# Fitting an antibody to a protein adenylyltransferase

The surface this antibody covered on its target, a protein adenylyltransferase, spanned helices, strands and the loops between them. It mixed lysines and acidic side chains with hydrophobic isoleucine, methionine and leucine.

Target sequence: MEKEEILKLIRNLNPQIQDKYNAQIKAIFGSYVRGEETPDSDLDVLVEFNESANLLDLVELSQFLEDEIHINIDVVPIDTVRKEIKKQVMKEAILV

Starting antibody Fv: VH: QITLKESGPTLVKPTQTLTLTCTFSGFSLSGLSGGISWIRQPPGKALEWLASIDWNDEKYYNPSLKSRLTVTKDTSKNQVVLTMTNMDPVDTATYYCARNLQGALKYWGQGTLVTVSS VL: DIQMTQSPSSLSTSVGDRVTITCRASQDIDLFLAWYQQKPGKAPKLLIYDGPFLRSGVASRFSGSGSGTDFTFTISSLQPEDVATYFCQQGALDPPTFGQGTKLEIK

Folding the sequences together gives this model.
């Protein structure tokens, strides 16, 4: 699945993701954006969780995305990324 | 649901010490990140950051006001307390506490107007 | 301390117009700028954080861009409910500092 198709699917899913998982996907990054992915690569997604979200929401969101996209998903909460790393991630990130 | 609320006196005389309490719910300062910031806004003027206290009890103060400010927390009560000494009429402002997450102020209290006047 | 300078200080424009507000930092703050909306008598509301990220629940007509020292906040099509004062704030270095605000009105 090409990254443009992935972005379109995520944009369509975001309203449901907000309602069910207290979350919104903000960007994709990593090997899929760089075109360096292998069949075993994760799709890296930056996610905003609201403060009512819990660890179960993260796990269920990851599973939901894998079921919908058929790619391994690495859910990265924005608030957990250190500023130095966030700057580097944002150099390649594609906003949803 | 996250809420923050400022409490304390609304009228203070010049030279007195102001003590404000921020009581919050829906999150804990015993977590792994974030903190509470105190910000003030004189009527019709810009916001000014006063102080912050983080989950690990690190304290930060506006350098221009540092000698007048103390911030403390009581994690068991979900409270943060700001103390500001030697109040002057120019310190009249609305005082806010806010949830600070990595430099962004994501949740704010309603604010409390503190008037400094004889 | 990092000085944040907003322009313009006030702006009057029509419903449906594109609104642009700029914010300049006195030194490099990378991407770490936030934008807030404040209505009279209310606390500020965070709209945009950590660079270009629109906070969940904020209308898509709001956007932020820029890096380094020069930043832009845009409302693509002004709505009546957007009448407010808007502030930028840097969160790159302590102490966090705010712009002086831009008062937005509908003429």
């Amino acid at each position: 699945m090409e990254k443009e198709e992935i972005l379109k699917l995520i944009r369509n899913l975001n309203p449901q993701i907000q309602d069910k998982y207290n979350a919104q996907i903000k960007a994709i990054f990593g090997s899929y954006v760089r075109g360096e992915e292998t069949p075993d690569s994760d799709l890296d997604v930056l996610v905003e969780f609201n403060e009512s979200a819990n660890l179960l929401d993260l796990v269920e969101l990851s599973q939901f995305l894998e079921d919908e996209i058929h790619i391994n998903i690495d859910v990265v909460p924005i608030d957990t990324v250190r500023k130095e790393i966030k700057k580097q991630v944002m150099k390649e990130a594609i906003l949803v | 649901q996250i809420t923050l609320k400022e409490s304390g006196p609304t009228l203070v005389k010049p030279t007195q010490t102001l003590t404000l309490t921020c009581t919050f719910s829906g999150f804990s300062l015993s977590g792994l990140s974030g903190g509470i910031s105190w910000i003030r806004q004189p009527p019709g003027k810009a916001l000014e950051w006063l102080a912050s206290i983080d989950w690990n009890d690190e304290k930060y103060y506006n350098p221009s006001l540092k000698s007048r400010l103390t911030v403390t927390k009581d994690t068991s009560k979900n409270q943060v307390v700001l103390t500001m000494t030697n109040m002057d009429p120019v310190d009249t402002a609305t005082y806010y506490c806010a949830r600070n997450l990595q430099g962004a102020l994501k949740y704010w209290g309603q604010g409390t107007l503190v008037t400094v006047s004889s | 301390d990092i000085q944040m300078t907003q322009s313009p200080s006030s702006l009057s424009t029509s419903v449906g117009d594109r609104v642009t507000i700029t914010c300049r930092a006195s030194q490099d703050i990378d991407l770490f700028l936030a934008w807030y909306q404040q209505k009279p008598g209310k606390a500020p509301k965070l709209l945009i954080y950590d660079g270009p990220f629109l906070r969940s629940g904020v209308a898509s007509r709001f956007s932020g861009s820029g890096s380094g020292t020069d930043f832009t906040f845009t409302i693509s099509s002004l709505q009546p409910e957007d009448v407010a004062t808007y502030f930028c704030q840097q969160g790159a270095l302590d102490p966090p500092t705010f712009g002086q605000g831009t008062k937005l009105e509908i003429k």

Residues are numbered sequentially along each chain, without an antibody numbering scheme. All structures and outcomes here were computed, and none was checked by experiment. Each variant was built on and compared with the current lead, initially the starting antibody.

## The light chain and the helical lysines

Light-chain Arg55Lys + Ala92Glu was predicted to be helpful and became the current lead. Light-chain Ala92 had only grazed target Lys83, whereas glutamate formed a salt bridge with target Lys87. Light-chain position 55 stayed peripheral, and heavy-chain Tyr107 lost contact with target Glu51. Charge pairing plausibly contributed, although neither substitution was tested alone.

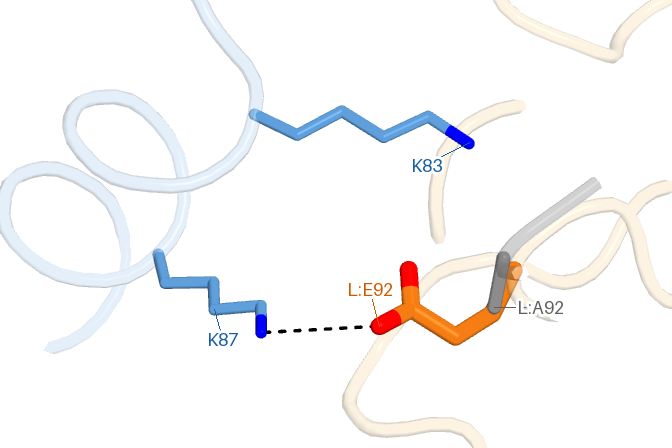
Light-chain Ala92Glu beside target Lys83 and Lys87, with the old side chain gray, the new one orange and target residues blue. Each close-up shows one of several predicted models, with close polar atoms joined by dashes; the text follows the consensus of the predictions, so the two can differ.

Light-chain Phe32Asp + Tyr49His was predicted to be very harmful and was discarded. Phe32 had rested against target Lys83, Lys86 and Lys87, while Tyr49 had hydrogen-bonded to target Glu48 and touched Ile78. The variant could not be placed reliably on the target, so blaming the loss of these broad rings remains an inference.

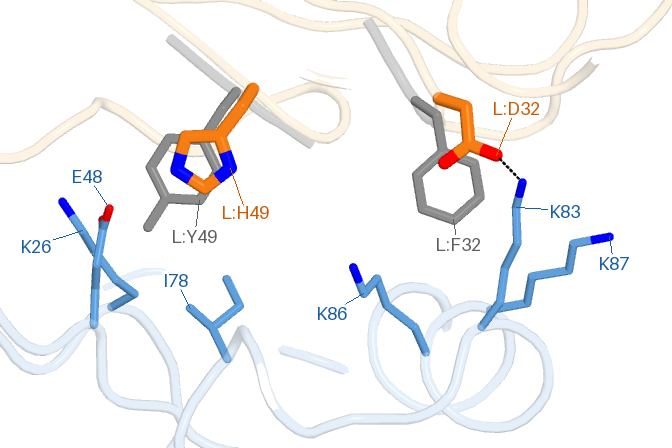
Light-chain Phe32Asp + Tyr49His with target Glu48, Ile78, Lys83, Lys86 and Lys87.

## Around the light chain's second loop

Heavy-chain Leu32Pro + light-chain Leu54Val was predicted to be harmless but offered no gain, so the current lead stayed. Heavy-chain position 32 had no lasting target contact either way. Light-chain position 54 kept its hydrogen bond to target Lys26, understandably, since that bond came from the backbone.

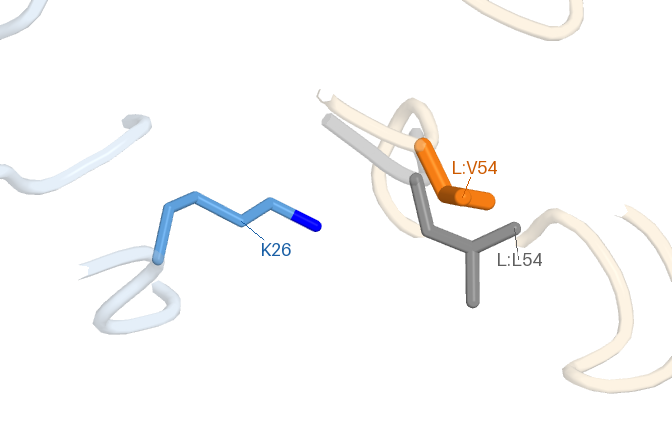
Light-chain Leu54Val beside target Lys26.

The pairing of heavy-chain Arg99Asp + light-chain Tyr49Phe was predicted to be strongly harmful and was dropped. Reversing the arginine's charge removed a salt bridge with target Glu51. Phenylalanine still lay against target Glu48 and Ile78 but lacked the hydroxyl to hydrogen-bond with Glu48. Either loss could have mattered, and a new bridge from heavy-chain Lys106 to target Glu48 did not rescue the variant.

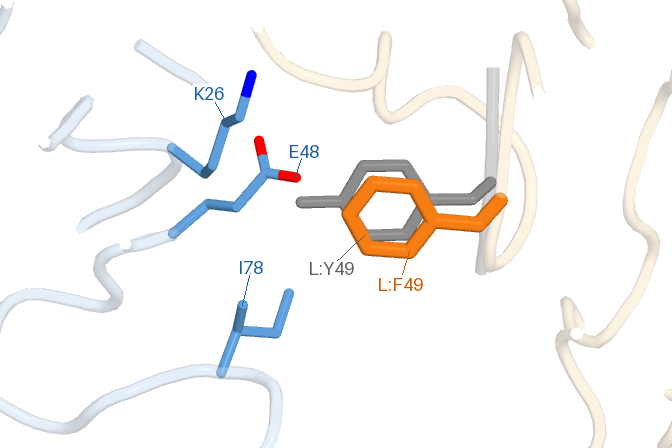
Light-chain Tyr49Phe with target Lys26, Glu48 and Ile78.

Heavy-chain Ser33Asn + Leu101Ile + light-chain Pro52Val, predicted to be helpful, became the current lead. Heavy-chain Asn33 brushed target Asp79, which Ile101 touched as leucine had. Light-chain Val52 kept proline's contact with target Leu95 but lost Met90. Nearby, light-chain Leu31 reached target Lys86, and light-chain Ser56 traded a hydrogen bond with target Glu48 for one with Gln18. The loops may have settled more favorably, but no single substitution can take the credit.

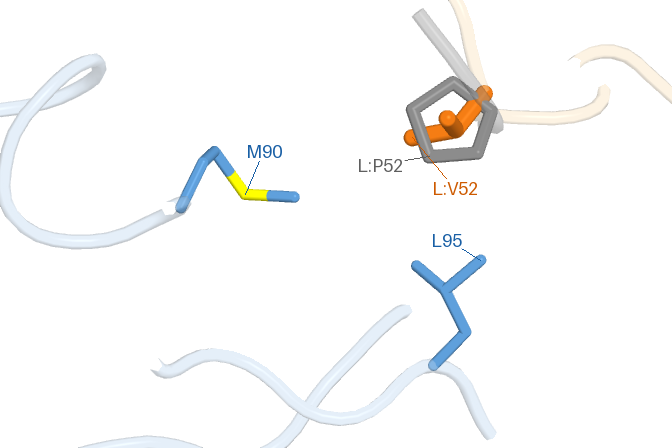
Light-chain Pro52Val beside target Met90 and Leu95.

## Where both chains meet target Lys86

Heavy-chain Gln102Ile + light-chain Ser56Gln was predicted to be harmless, leaving the current lead in place. Heavy-chain Gln102 had hydrogen-bonded to target Lys86 and the backbone of Asp79 and Val81; isoleucine instead leaned on target Asp79 and Thr80. Light-chain Gln56 kept its backbone bond to target Glu48. New packing may have offset the lost polar contacts.

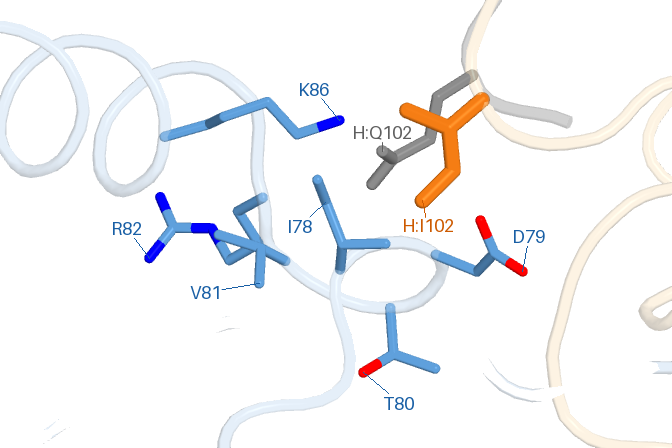
Heavy-chain Gln102Ile among target Asp79, Thr80, Val81 and Lys86.

Heavy-chain Gln102Tyr + light-chain Asp30Gln + Phe32Glu was predicted to be severely harmful and was set aside. Tyrosine touched target Glu48 and Asp79 without glutamine's hydrogen bonds, and light-chain position 30 lost its salt bridge with target Lys87. Light-chain Glu32 gained a bridge to target Lys86 but lacked the ring's contact with Lys87. An added charge pair was apparently too little to cover the combined losses.

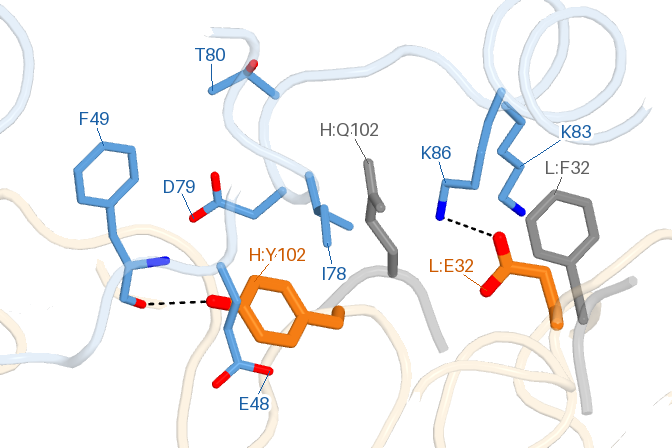
Heavy-chain Gln102Tyr + light-chain Phe32Glu with target Glu48, Asp79, Lys83 and Lys86.

For light-chain Asp50Asn + Leu54His, the prediction was neutral, and neither substitution was kept. Asparagine replaced the salt bridge to target Lys86 with a hydrogen bond, suggesting that an uncharged polar partner could suffice. Histidine preserved the backbone bond to target Lys26.

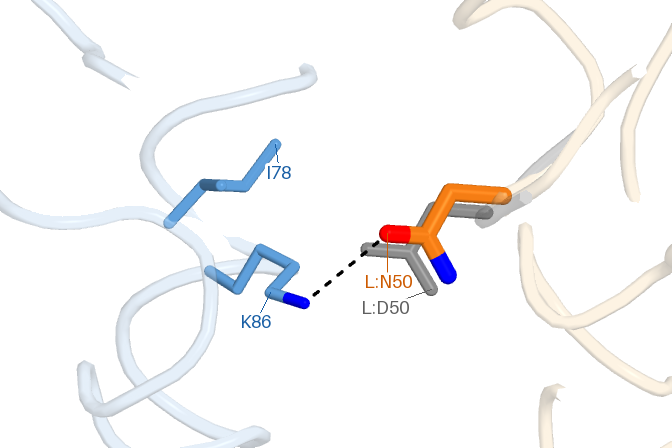
Light-chain Asp50Asn near target Ile78 and Lys86.

## Loop positions around the rim

Heavy-chain Ile36Val + Asn100Asp was predicted to be harmless and was not adopted. Neither position engaged the target consistently before or after, which may be why a smaller side chain and an extra charge made little difference.

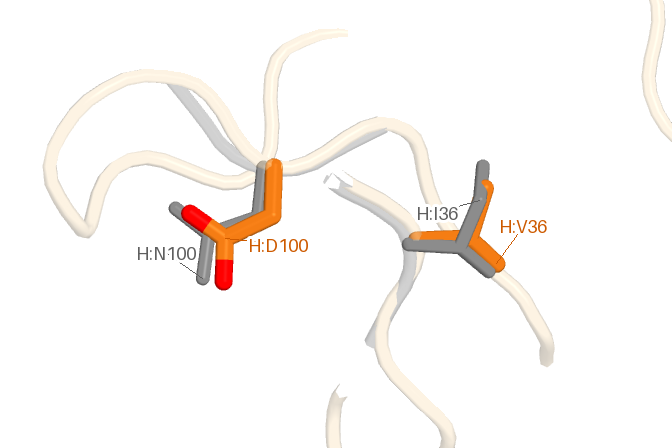
Heavy-chain Ile36Val + Asn100Asp, with no target residue near enough to draw.

Heavy-chain Ala104Thr + light-chain Leu54Val was predicted to be helpful, and both entered the current lead. Threonine made no lasting target contact, and valine retained the backbone bond to target Lys26. Heavy-chain Gln102 gained a backbone hydrogen bond to target Lys83, while heavy-chain Ile101 left target Asp79. These contacts did not clearly explain the gain. The same valine had appeared in a neutral variant, but with a different partner and background.

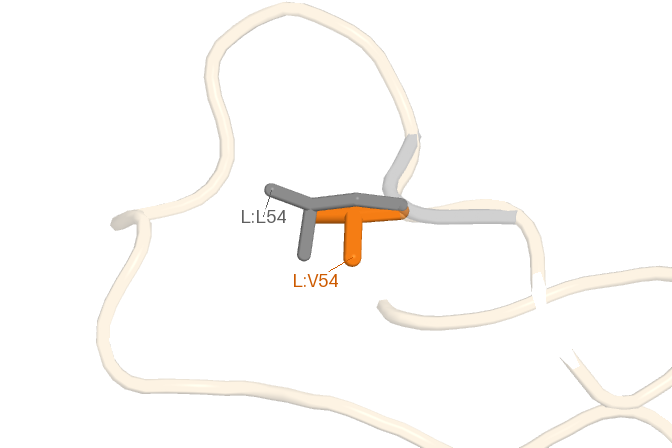
Light-chain Leu54Val, shown without target residues.

Light-chain Ile29Val + Gly51Ala came out as harmless in the prediction, so the current lead stood. Neither site held a target contact in either form, and the loops seemingly absorbed these small changes in bulk.

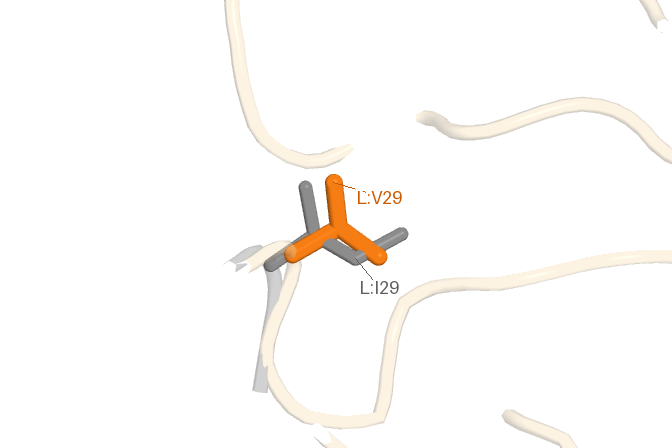
Light-chain Ile29Val, with no target residue in view.

## The contacts around target Asp79 and Glu48

Heavy-chain Gln102Asn + light-chain Pro96Leu was predicted to be harmless but was not carried forward. The shorter amide still hydrogen-bonded to the backbone of target Val81 while giving up the bonds to Asp79, Lys83 and Lys86. Heavy-chain Lys106 formed a salt bridge with target Asp79, perhaps compensating. Light-chain position 96 remained uninvolved.

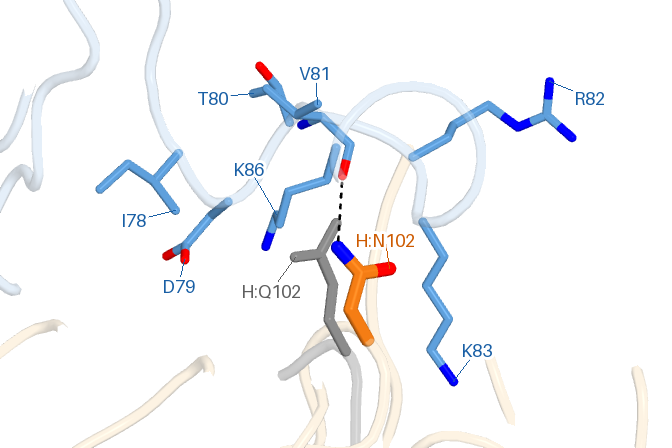
Heavy-chain Gln102Asn among target Asp79, Val81, Lys83 and Lys86.

Light-chain Tyr49Trp + Val54Leu was predicted to be harmful and was rejected. Tryptophan still covered target Glu48 and Ile78 but lost the hydrogen bond to Glu48, and light-chain Ser56 lost its backbone bond to that residue too. Leucine kept the bond to target Lys26. The bulkier ring may have fitted poorly, although this variant also undid part of an earlier helpful pair.

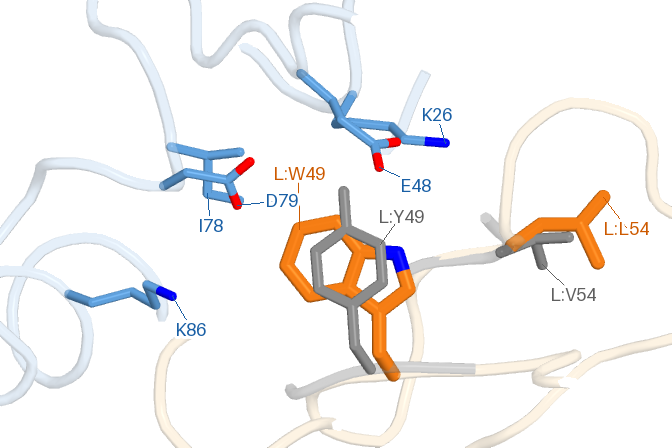
Light-chain Tyr49Trp + Val54Leu with target Lys26, Glu48 and Ile78.

Together, heavy-chain Leu32Pro + Ile36Val + light-chain Leu93Ser were predicted to be harmless, and the current lead was retained. None of these positions, old or new, made persistent contact with the target, consistent with their tolerance of change.

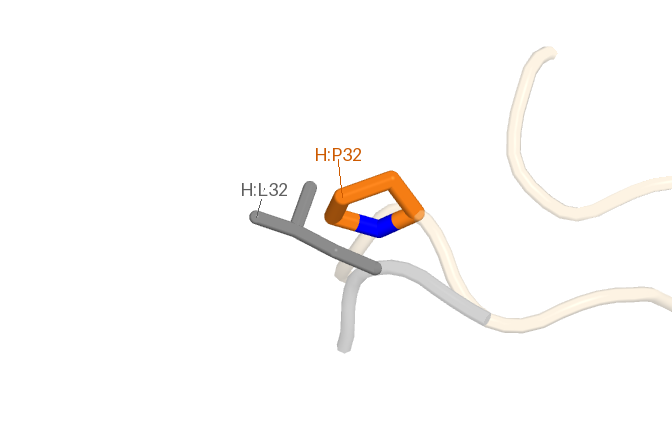
Heavy-chain Leu32Pro, with no target residue close enough to show.

Light-chain Tyr49Val + Ser56Ala + Glu92Gln was predicted to be highly harmful and was not kept. The short valine lost tyrosine's contacts with target Glu48 and Ile78. Alanine preserved the backbone bond to target Glu48 but had no hydroxyl for Gln18. Light-chain Glu92 by then only skimmed target Lys83, as did glutamine. Losing the tyrosine seemed the likeliest cause, though it was not isolated.

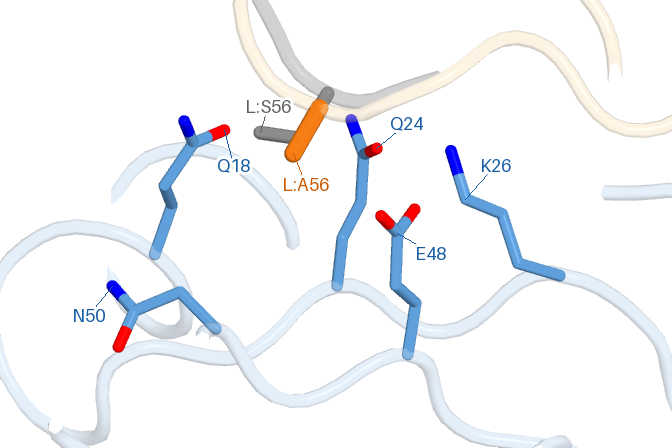
Light-chain Ser56Ala near target Gln18, Lys26 and Glu48.

## The whole interface

The best design combined heavy-chain Ser33Asn + Leu101Ile + Ala104Thr with light-chain Pro52Val + Leu54Val + Arg55Lys + Ala92Glu. It was predicted to be far better than the start, with a confidently modelled interface.

Final sequence: VH: QITLKESGPTLVKPTQTLTLTCTFSGFSLSGLNGGISWIRQPPGKALEWLASIDWNDEKYYNPSLKSRLTVTKDTSKNQVVLTMTNMDPVDTATYYCARNIQGTLKYWGQGTLVTVSS VL: DIQMTQSPSSLSTSVGDRVTITCRASQDIDLFLAWYQQKPGKAPKLLIYDGVFVKSGVASRFSGSGSGTDFTFTISSLQPEDVATYFCQQGELDPPTFGQGTKLEIK

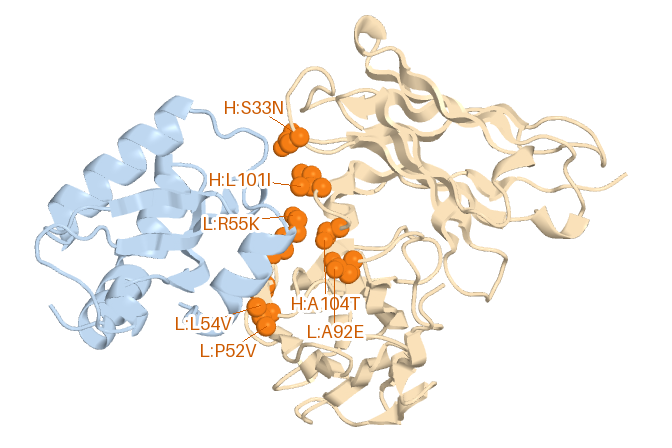
The final complex, with the target pale blue, the antibody pale orange and side chains that differ from the start as orange spheres.

The predictions favored light-chain aromatic rings surrounded by polar contacts. Light-chain Tyr49 supplied both a ring for target Ile78 and a hydroxyl for Glu48, while light-chain Phe32 lay against target Lys83. Light-chain Leu31, Val52 and Phe53 gave hydrophobic cover to the patch around target Met90 and Leu95, although the leucine and phenylalanine were never varied.

Among the polar contacts, the predictions supported keeping positive heavy-chain Arg99 opposite target Glu51, and an acid or amide at light-chain position 50 for target Lys86. Heavy-chain Gln102 bonded to the target's backbone, but asparagine and isoleucine were tolerated there. Light-chain positions 54 and 56 bonded through their own backbones and accepted some variety, while the salt bridge from light-chain Asp30 to target Lys87 appeared dispensable.

The changes to avoid, as far as combined substitutions could show, were replacing light-chain Tyr49, reversing the charge of heavy-chain Arg99 and, less clearly, putting tyrosine at heavy-chain position 102. The predictions also disfavored trading light-chain Phe32 for an acid, however inviting the target's nearby lysines looked.